# Working through an antibody interface on a helix-turn-helix regulator

A tryptophan on one of the target's helices lies against the second loop of an antibody's heavy chain. The target is a helix-turn-helix transcriptional regulator from Rhodobacterales, possibly just one domain of it, and the binder is an Fv. All structures and binding effects here are computed, and only experiments could confirm them.

Target: MGKNEQPLTEAIADCALISERELAMRWRCTTRTLQRWRAEDYGPHFLRLGGSIRYRLSDIVEYENRHRASPVSR

Starting binder: VH: QVQLQQSGAELVRPGASVTLSCKASGYTFDDYAIHWVKQTPVHGLEWIGTIEYLFGSAAYNQKFKGKAILTAGKSSSTAYMELRSLTSEDSAVYYCTGVDNGKYYWGQGTLVTVSA VL: DVVMTQTPLSLPVSLGDQASISCRSSQSVVYSGGNTFLHWYLQKPGQSPNLLIYKVSNRASGVPDRFSGSGSGTDFTLKISRVEAEDLGVYFCSQRRYGVTTFGGGTKLEIK

Folding the sequences together gives this model.
Amino acid sequence: MGKNEQPLTEAIADCALISERELAMRWRCTTRTLQRWRAEDYGPHFLRLGGSIRYRLSDIVEYENRHRASPVSR
Amino acid sequence: QVQLQQSGAELVRPGASVTLSCKASGYTFDDYAIHWVKQTPVHGLEWIGTIEYLFGSAAYNQKFKGKAILTAGKSSSTAYMELRSLTSEDSAVYYCTGVDNGKYYWGQGTLVTVSA
Amino acid sequence: DVVMTQTPLSLPVSLGDQASISCRSSQSVVYSGGNTFLHWYLQKPGQSPNLLIYKVSNRASGVPDRFSGSGSGTDFTLKISRVEAEDLGVYFCSQRRYGVTTFGGGTKLEIK
């Protein structure tokens, strides 16, 4: 019960709602970057739930699919 | 404070391609985005696309897919827009624009004239 | 895509009059967390567009308080309480949703 429920609970959070920190880890960027992007309506659609920012995985994937790599030389 | 300096006016023939540039300075962070906007009397302002430096990715208005190609050089702080297969409908003023610390900046515009 | 429709296309006024410009969206532009990335710009002759109002009702730095924005959902309004000569030009609304920006067709504010 507990072990299965905890992994399921964490998997549900990962599948349904992803935290700002988790998205920053996925994209290998900082939470400050995500905050700036939200302030400028850049990046995936997000939810504000009780003062917390959450992202649906489907919205993250939609953003990723819409944005293609473009040549940006270093 | 941010400055966006655009390349000079272009007079080009139909069927050719042209590349416009937008040199940025004064941004607080180096992961900003540059947006490109077309202005004509008939259509007003139209967003063409956006290039961002975090991932080096671009997103496009569907109307401009295949017409515009956005690239950039991060170390030179310069965004580029190539316009392909020019026609008279591509004659316009083209702006680059961006945001830093809640402030909105526009380049001075580049006039492109496509003339036979 | 969200279509932005501005009315009127031309708005002749006398100096000192109140002016009202409407911008309507084809879909709601209220996004997650209640944010609405609806902005107003003024383009004076020979210049680039300049931001006046961001997120429906917030005046940009240096914009006089005679400019105000309001609205929600699909209907948005820019008001100028007392038109001055420096206010003449073309006004645009814009919205951004999922990184896609669309603009209204513009409203020319001009002297009668």

Numbering is sequential along each chain. Binder residues are marked VH or VL, and unmarked residues, such as that tryptophan, Trp37, belong to the target. Each design modifies the best so far, called the incumbent, and is compared with it.

## Design 1: VH E52L; VL V100E

Problem. VH Glu52 in CDR-H2 rests against Trp37 and Tyr42, while VL Val100 in CDR-L3 grazes Arg66. What happens with leucine and glutamate in their respective places?

Solution. A predicted gain makes this the incumbent. VH Leu52 keeps Trp37 but leaves Tyr42, and VL Glu100 still only grazes Arg66. Removing a charge from an aromatic surface may help, though neither change is tested alone.

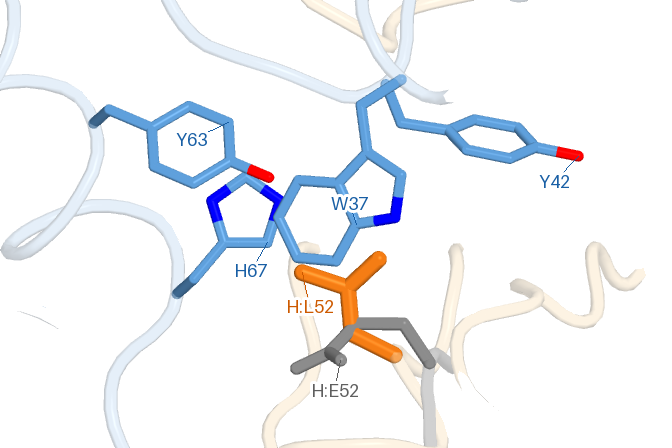
VH E52L near Trp37, Tyr42, Tyr63 and His67, with the old side chain gray, the new one orange and target residues blue. The close-ups each come from a single predicted structure, whose polar contacts are dashed; the discussion ignores those that don't recur across predictions.

## Design 2: VH F29W, D31K, A59I; VL Y98W

Problem. In CDR-H1, VH Phe29 touches Arg36, and VH Asp31 salt-bridges Arg36 and hydrogen-bonds Thr33. VH Ala59 meets His67, and VL Tyr98 contacts His45 and Arg66. How do larger residues and a charge reversal fare?

Solution. The predicted loss is large, and no reliable pose emerges. Lysine facing Arg36 could turn attraction into repulsion, but the added bulk is also suspect.

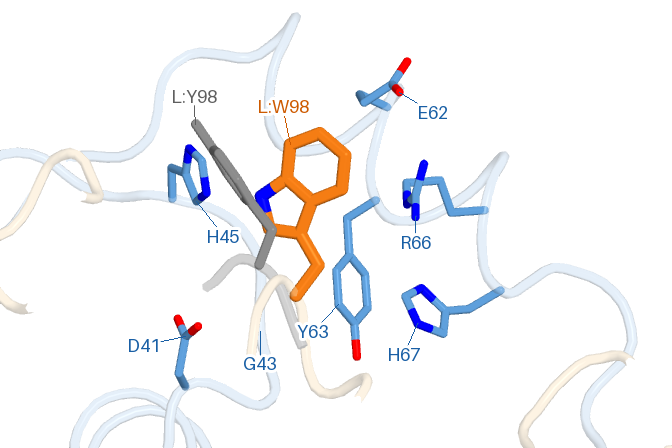
VL Y98W beside His45, Tyr63 and Arg66.

## Design 3: VH F29W, L52N, A59G

Problem. VH Phe29 on Arg36 grows, VH Leu52 on Trp37 turns polar, and VH Ala59 on His67 loses its methyl. What follows?

Solution. Another large predicted loss, with the binder's placement uncertain. Asparagine and glycine offer the target's rings less nonpolar surface, although F29W may contribute.

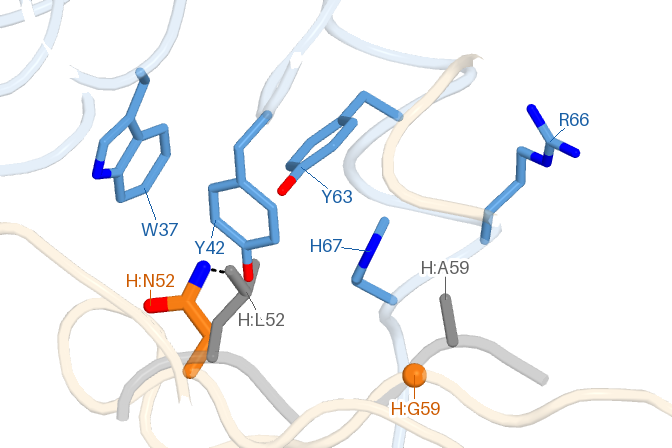
VH L52N and A59G near Trp37, Tyr42 and His67.

## Design 4: VH L54N; VL S32D, R97Q

Problem. VH Leu54 touches Trp37, VL Ser32 in CDR-L1 hydrogen-bonds His45 and the Phe46 backbone, and VL Arg97 brushes Asp41. What do asparagine, aspartate and glutamine do here?

Solution. They bring a large predicted loss and no trustworthy pose. Trp37 may miss its greasy partner, and aspartate cannot donate a hydrogen bond as serine does.

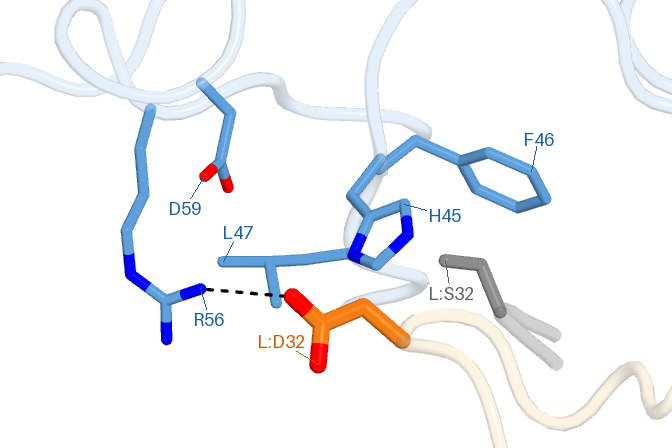
VL S32D beside His45, Phe46 and Leu47.

## Design 5: VH F29P, D31S, A33L

Problem. VH Phe29 and VH Asp31 engage Arg36, and VH Ala33 touches Tyr42. How does CDR-H1 respond when all three are replaced?

Solution. The predicted loss is severe, and the complex is unresolved. Serine cannot keep the salt bridge, while proline might distort the loop and leucine crowd Tyr42.

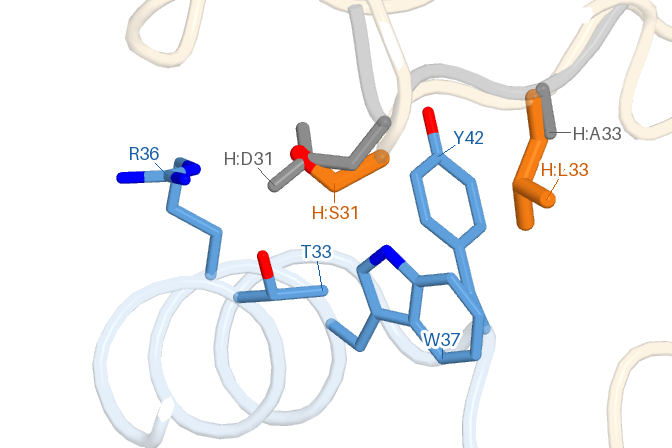
VH D31S and A33L, laid onto the earlier design's pose, with Thr33, Arg36 and Tyr42.

## Design 6: VH A33M, S57Q, A58Y; VL Y31L

Problem. VH Ala33 meets Tyr42. VH Ser57 and VH Ala58 hydrogen-bond the backbone at His67 and Arg68, and VL Tyr31 hydrogen-bonds Asp41. What comes of enlarging the VH residues and putting leucine in place of the tyrosine?

Solution. The result is a predicted loss without a dependable pose. Crowding or the missing tyrosine hydroxyl could be responsible.

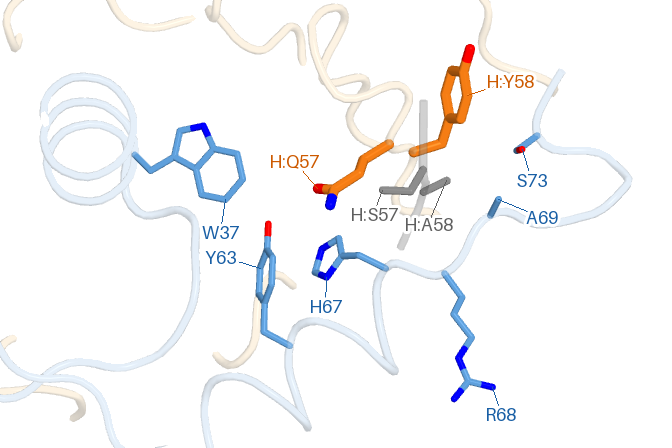
VH A58Y and S57Q near His67, Arg68 and Ala69.

## Design 7: VH A33P; VL R97D, Y98Q

Problem. VH Ala33 lies against Tyr42. In CDR-L3, VL Arg97 skims Asp41, and VL Tyr98 contacts His45 and Arg66. What do proline, aspartate and glutamine offer?

Solution. They deliver a predicted gain and a new incumbent. VH Pro33 retains Tyr42, and VL Asp97 hydrogen-bonds His45. VL Gln98 nestles against Pro44, His45 and Tyr63, hydrogen-bonding His45 and, backbone to backbone, Asp41. This closer fit plausibly outweighs the like charges of VL Asp97 and Asp41.

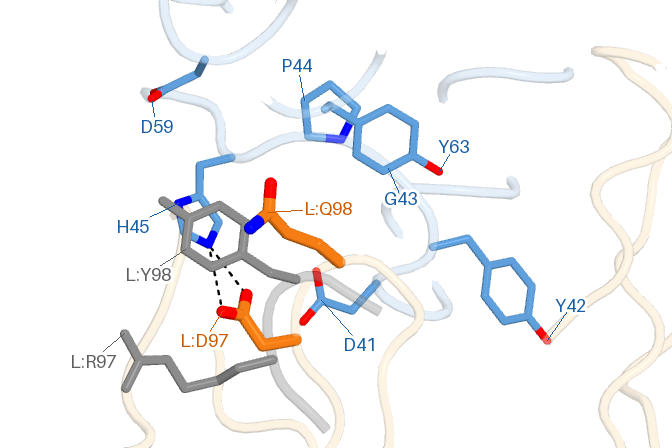
VL Y98Q and R97D with Asp41, Pro44, His45 and Tyr63.

## Design 8: VH S57K; VL Y31R, N35M, F37L

Problem. VH Ser57 hydrogen-bonds the His67 backbone. In CDR-L1, VL Tyr31 grazes Asp41 and His45, VL Asn35 grazes Phe46, and VL Phe37 covers Ala39, Glu40 and Asp41. How do two basic and two aliphatic replacements compare?

Solution. The balance is a predicted loss. VL Arg31 salt-bridges Asp41 and VL Met35 reaches Ala39, but VL Leu37 covers less and VH Lys57 drops the hydrogen bond. CDR-H2 also loses backbone bonds to Ser70 and Val72, which may offset the new ion pair.

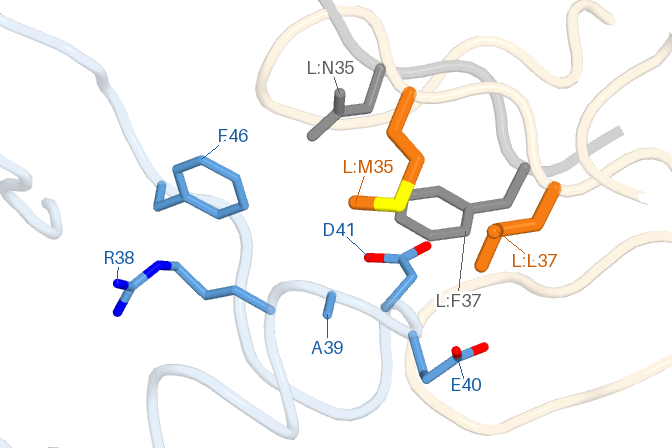
VL F37L and N35M near Ala39, Glu40, Asp41 and Phe46.

## Design 9: VH D31Q, Y32H, F55E; VL E100D

Problem. VH Asp31 and VH Tyr32 engage Arg36, VH Phe55 contacts Trp27, Trp37, Tyr63 and Arg68, and VL Glu100 now salt-bridges Arg66. What is the effect of exchanging all four?

Solution. A heavy predicted loss leaves the pose in doubt. Likely costs include neutralizing the partner of Arg36 and placing a carboxylate among aromatic rings.

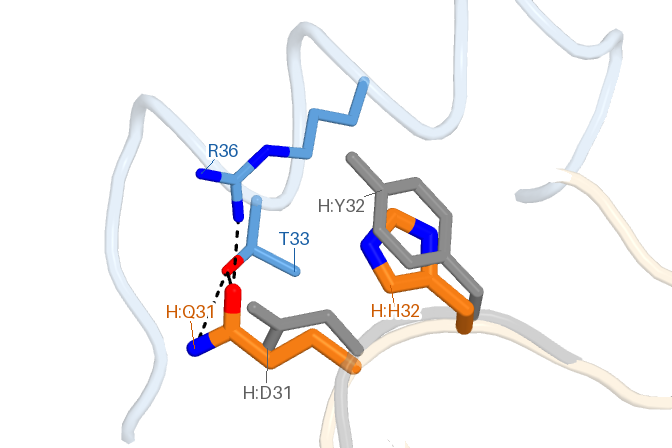
VH D31Q and Y32H beside Thr33 and Arg36.

## Design 10: VH F29Y, K103E

Problem. In the incumbent, neither VH Phe29 nor VH Lys103 in CDR-H3 touches the target consistently. Do an added hydroxyl and a reversed charge matter?

Solution. Together they give a predicted gain and are carried forward. VH Tyr29 settles against Arg36, where a ring can complement the flat, charged guanidinium. VH Glu103 makes no lasting contact, so the contacts cannot explain any share it has.

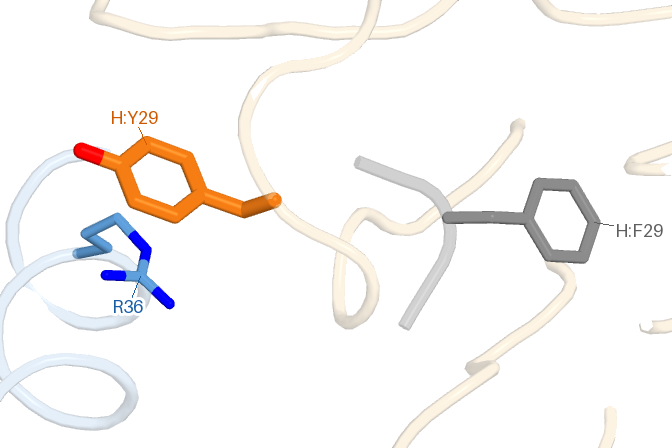
VH F29Y beside Arg36, with the old binder laid onto the new pose.

## Design 11: VH G56E; VL D97N, Q98S, G99R

Problem. VH Gly56 pairs backbones with Val72. VL Asp97 and VL Gln98 hydrogen-bond His45, while VL Gln98 and VL Gly99 pair backbones with Asp41. What if both glycines gain charged side chains and the other two become asparagine and serine?

Solution. The predicted loss is large, and the pose shifts. VL Arg99 salt-bridges Glu62 but sits near the like-charged Arg66. VH Glu56 and VL Asn97 disengage, VL Ser98 makes only glancing contacts, and VH Asp31 loses Arg36. Disrupting CDR-L3 probably unsettles the wider interface.

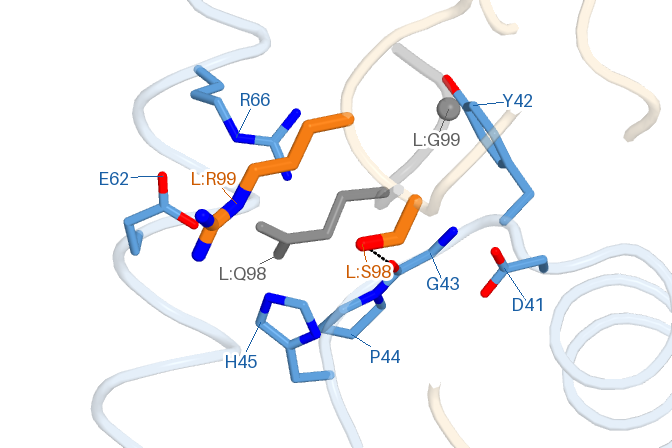
VL Q98S and G99R with Asp41, His45, Glu62 and Arg66.

## Design 12: VH F55L; VL F37N

Problem. VH Phe55 lies against Trp27, Trp37, Tyr63 and Arg68, and VL Phe37 spans Ala39 to Asp41. How do leucine and asparagine compare with these rings?

Solution. They yield a predicted loss. VH Leu55 falls out of regular contact, and VL Asn37 hydrogen-bonds Asp41 but abandons Ala39 and Glu40. Broad rings seem to cover these surfaces better.

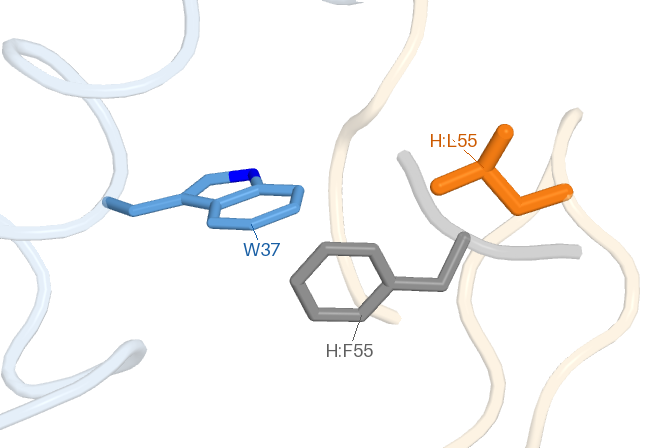
VH F55L beside Trp37, with the old binder laid onto the new pose.

## Design 13: VH H35F; VL N35D

Problem. VH His35 in CDR-H1 touches Tyr42, and VL Asn35 brushes Phe46. What do phenylalanine and aspartate bring?

Solution. A predicted loss follows. VH Phe35 only skims Tyr42, although VL Asp35 gains a salt bridge to Arg48. Nearby VH contacts with Val72 also fade, but no single cause is clear.

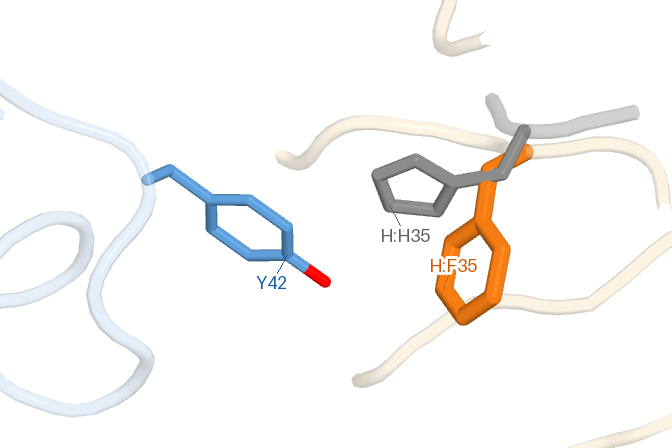
VH H35F beside Tyr42.

## Design 14: VH H35F, Y53M, L54I; VL T101I

Problem. VH His35 touches Tyr42, and VH Leu54 touches Cys29 and Trp37. VH Tyr53 and VL Thr101 have no persistent target contact. How does this set of nonpolar replacements fare?

Solution. With a predicted gain, it becomes the incumbent. VH Phe35 rests on Tyr42, VH Ile54 keeps Trp37, and VH Leu52 reaches Tyr63, though VH Phe55 leaves it. VH Met53 and VL Ile101 stay off the target and may act indirectly. Since H35F also appears in the preceding loss, its value may depend on the accompanying changes.

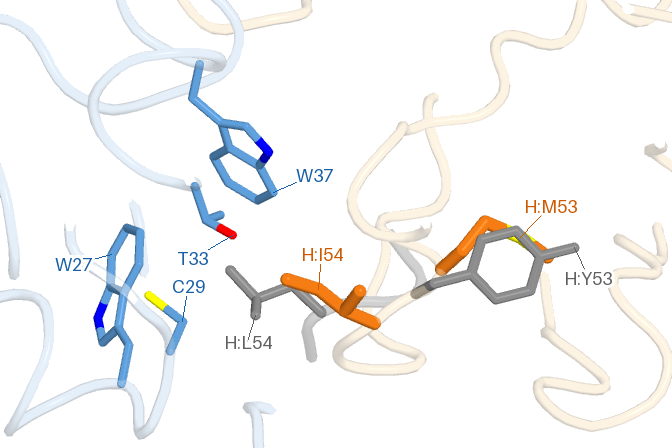
VH L54I and Y53M near Trp27, Cys29 and Trp37.

## Design 15: VH S57N; VL G33D, F37I

Problem. VH Ser57 touches His67, VL Gly33 grazes Phe46, and VL Phe37 spans Ala39 to Asp41. What happens with asparagine, aspartate and isoleucine?

Solution. The prediction is a loss. VH Asn57 hydrogen-bonds the His67 backbone and VL Asp33 meets Phe46, but VL Ile37 retains only Asp41. Reduced coverage, along with hydrogen bonds lost from VL Gln98, may outweigh the additions.

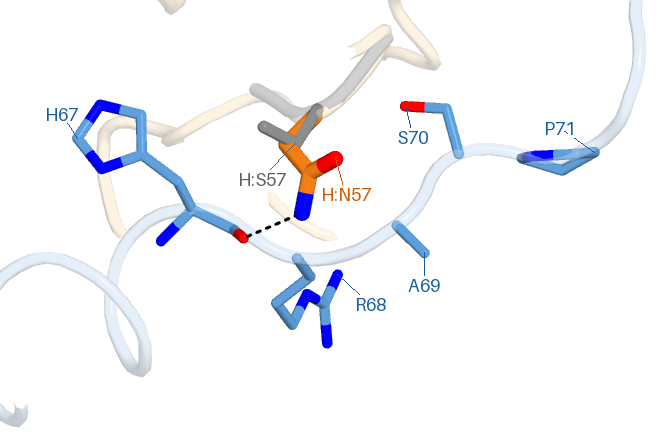
VH S57N beside His67 and Arg68.

## Design 16: VH Y29N; VL G99L

Problem. VH Tyr29 leans on Arg36, and VL Gly99 pairs backbones with Asp41. What results from shrinking the first and enlarging the second?

Solution. This is a predicted loss. VH Asn29 still touches Arg36. VL Leu99 trades the backbone bond for contact with Tyr42 and His67, apparently displacing VH Phe35 and VH Leu52 from them.

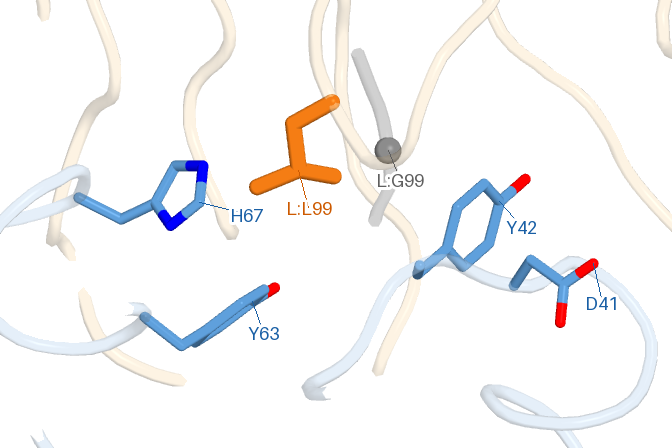
VL G99L among Asp41, Tyr42, Tyr63 and His67.

## Design 17: VH F35P; VL F37L, G99R

Problem. VH Phe35 contacts Tyr42, VL Phe37 covers Ala39 to Asp41, and VL Gly99 hydrogen-bonds the Asp41 backbone. How do proline, leucine and arginine perform?

Solution. They incur a large predicted loss. VH Pro35 leaves Tyr42, VL Leu37 keeps only Asp41, and VL Arg99 gives up the backbone bond to lie against Arg66. VL Arg96 also loses its salt bridge to Glu40, suggesting that CDR-L3 is dislodged.

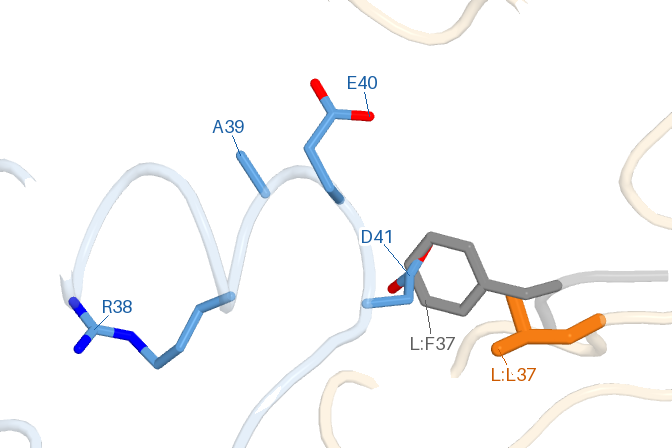
VL F37L beside Ala39, Glu40 and Asp41.

## What the target favors

Design 14 is the overall best, combining the changes of Designs 1, 7, 10 and 14. Its predicted gain over the start is large, and its interface is modelled with confidence.

Final binder: VH: QVQLQQSGAELVRPGASVTLSCKASGYTYDDYPIFWVKQTPVHGLEWIGTILMIFGSAAYNQKFKGKAILTAGKSSSTAYMELRSLTSEDSAVYYCTGVDNGEYYWGQGTLVTVSA VL: DVVMTQTPLSLPVSLGDQASISCRSSQSVVYSGGNTFLHWYLQKPGQSPNLLIYKVSNRASGVPDRFSGSGSGTDFTLKISRVEAEDLGVYFCSQRDQGEITFGGGTKLEIK

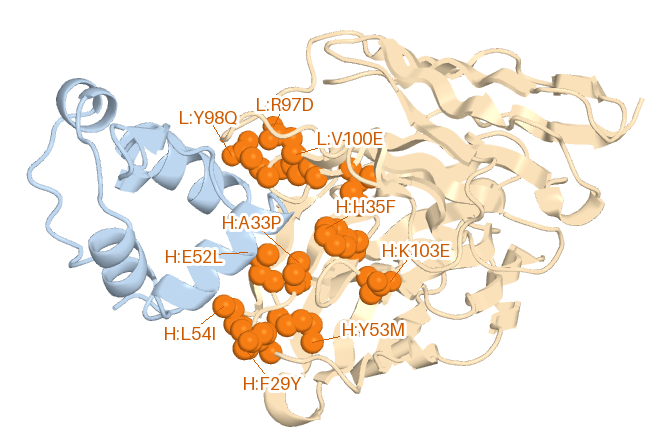
The final complex, with the target pale blue, the binder pale orange and side chains that differ from the start as orange spheres.

Because the changes come in groups, individual preferences remain inferences. The predictions favor nonpolar side chains around Trp37: VH Leu52, VH Ile54 and VH Phe55, which also reaches Trp27. Tyr42 is met by compact VH Pro33 and the ring of VH Phe35, while small VH Ser57 and VH Ala59 suit His67. Arg36 favors an acid at VH 31, with tyrosine alongside at VH 29.

The target's stretch from Ala39 to Phe46 favors a broad ring at VL 37 and well-placed hydrogen bonding from VL Ser32, VL Asp97 and VL Gln98. Glycine at VL 99 preserves the backbone pairing with Asp41. Salt bridges from VL Arg96 to Glu40 and VL Glu100 to Arg66 flank this patch.

The predictions discourage polar replacements for the nonpolar residues facing Trp37, removal of the VH 31 acid, long side chains at VH 33 or VL 99, and smaller substitutes for VL Phe37. They also disfavor adding a salt bridge at the expense of existing packing and backbone hydrogen bonds.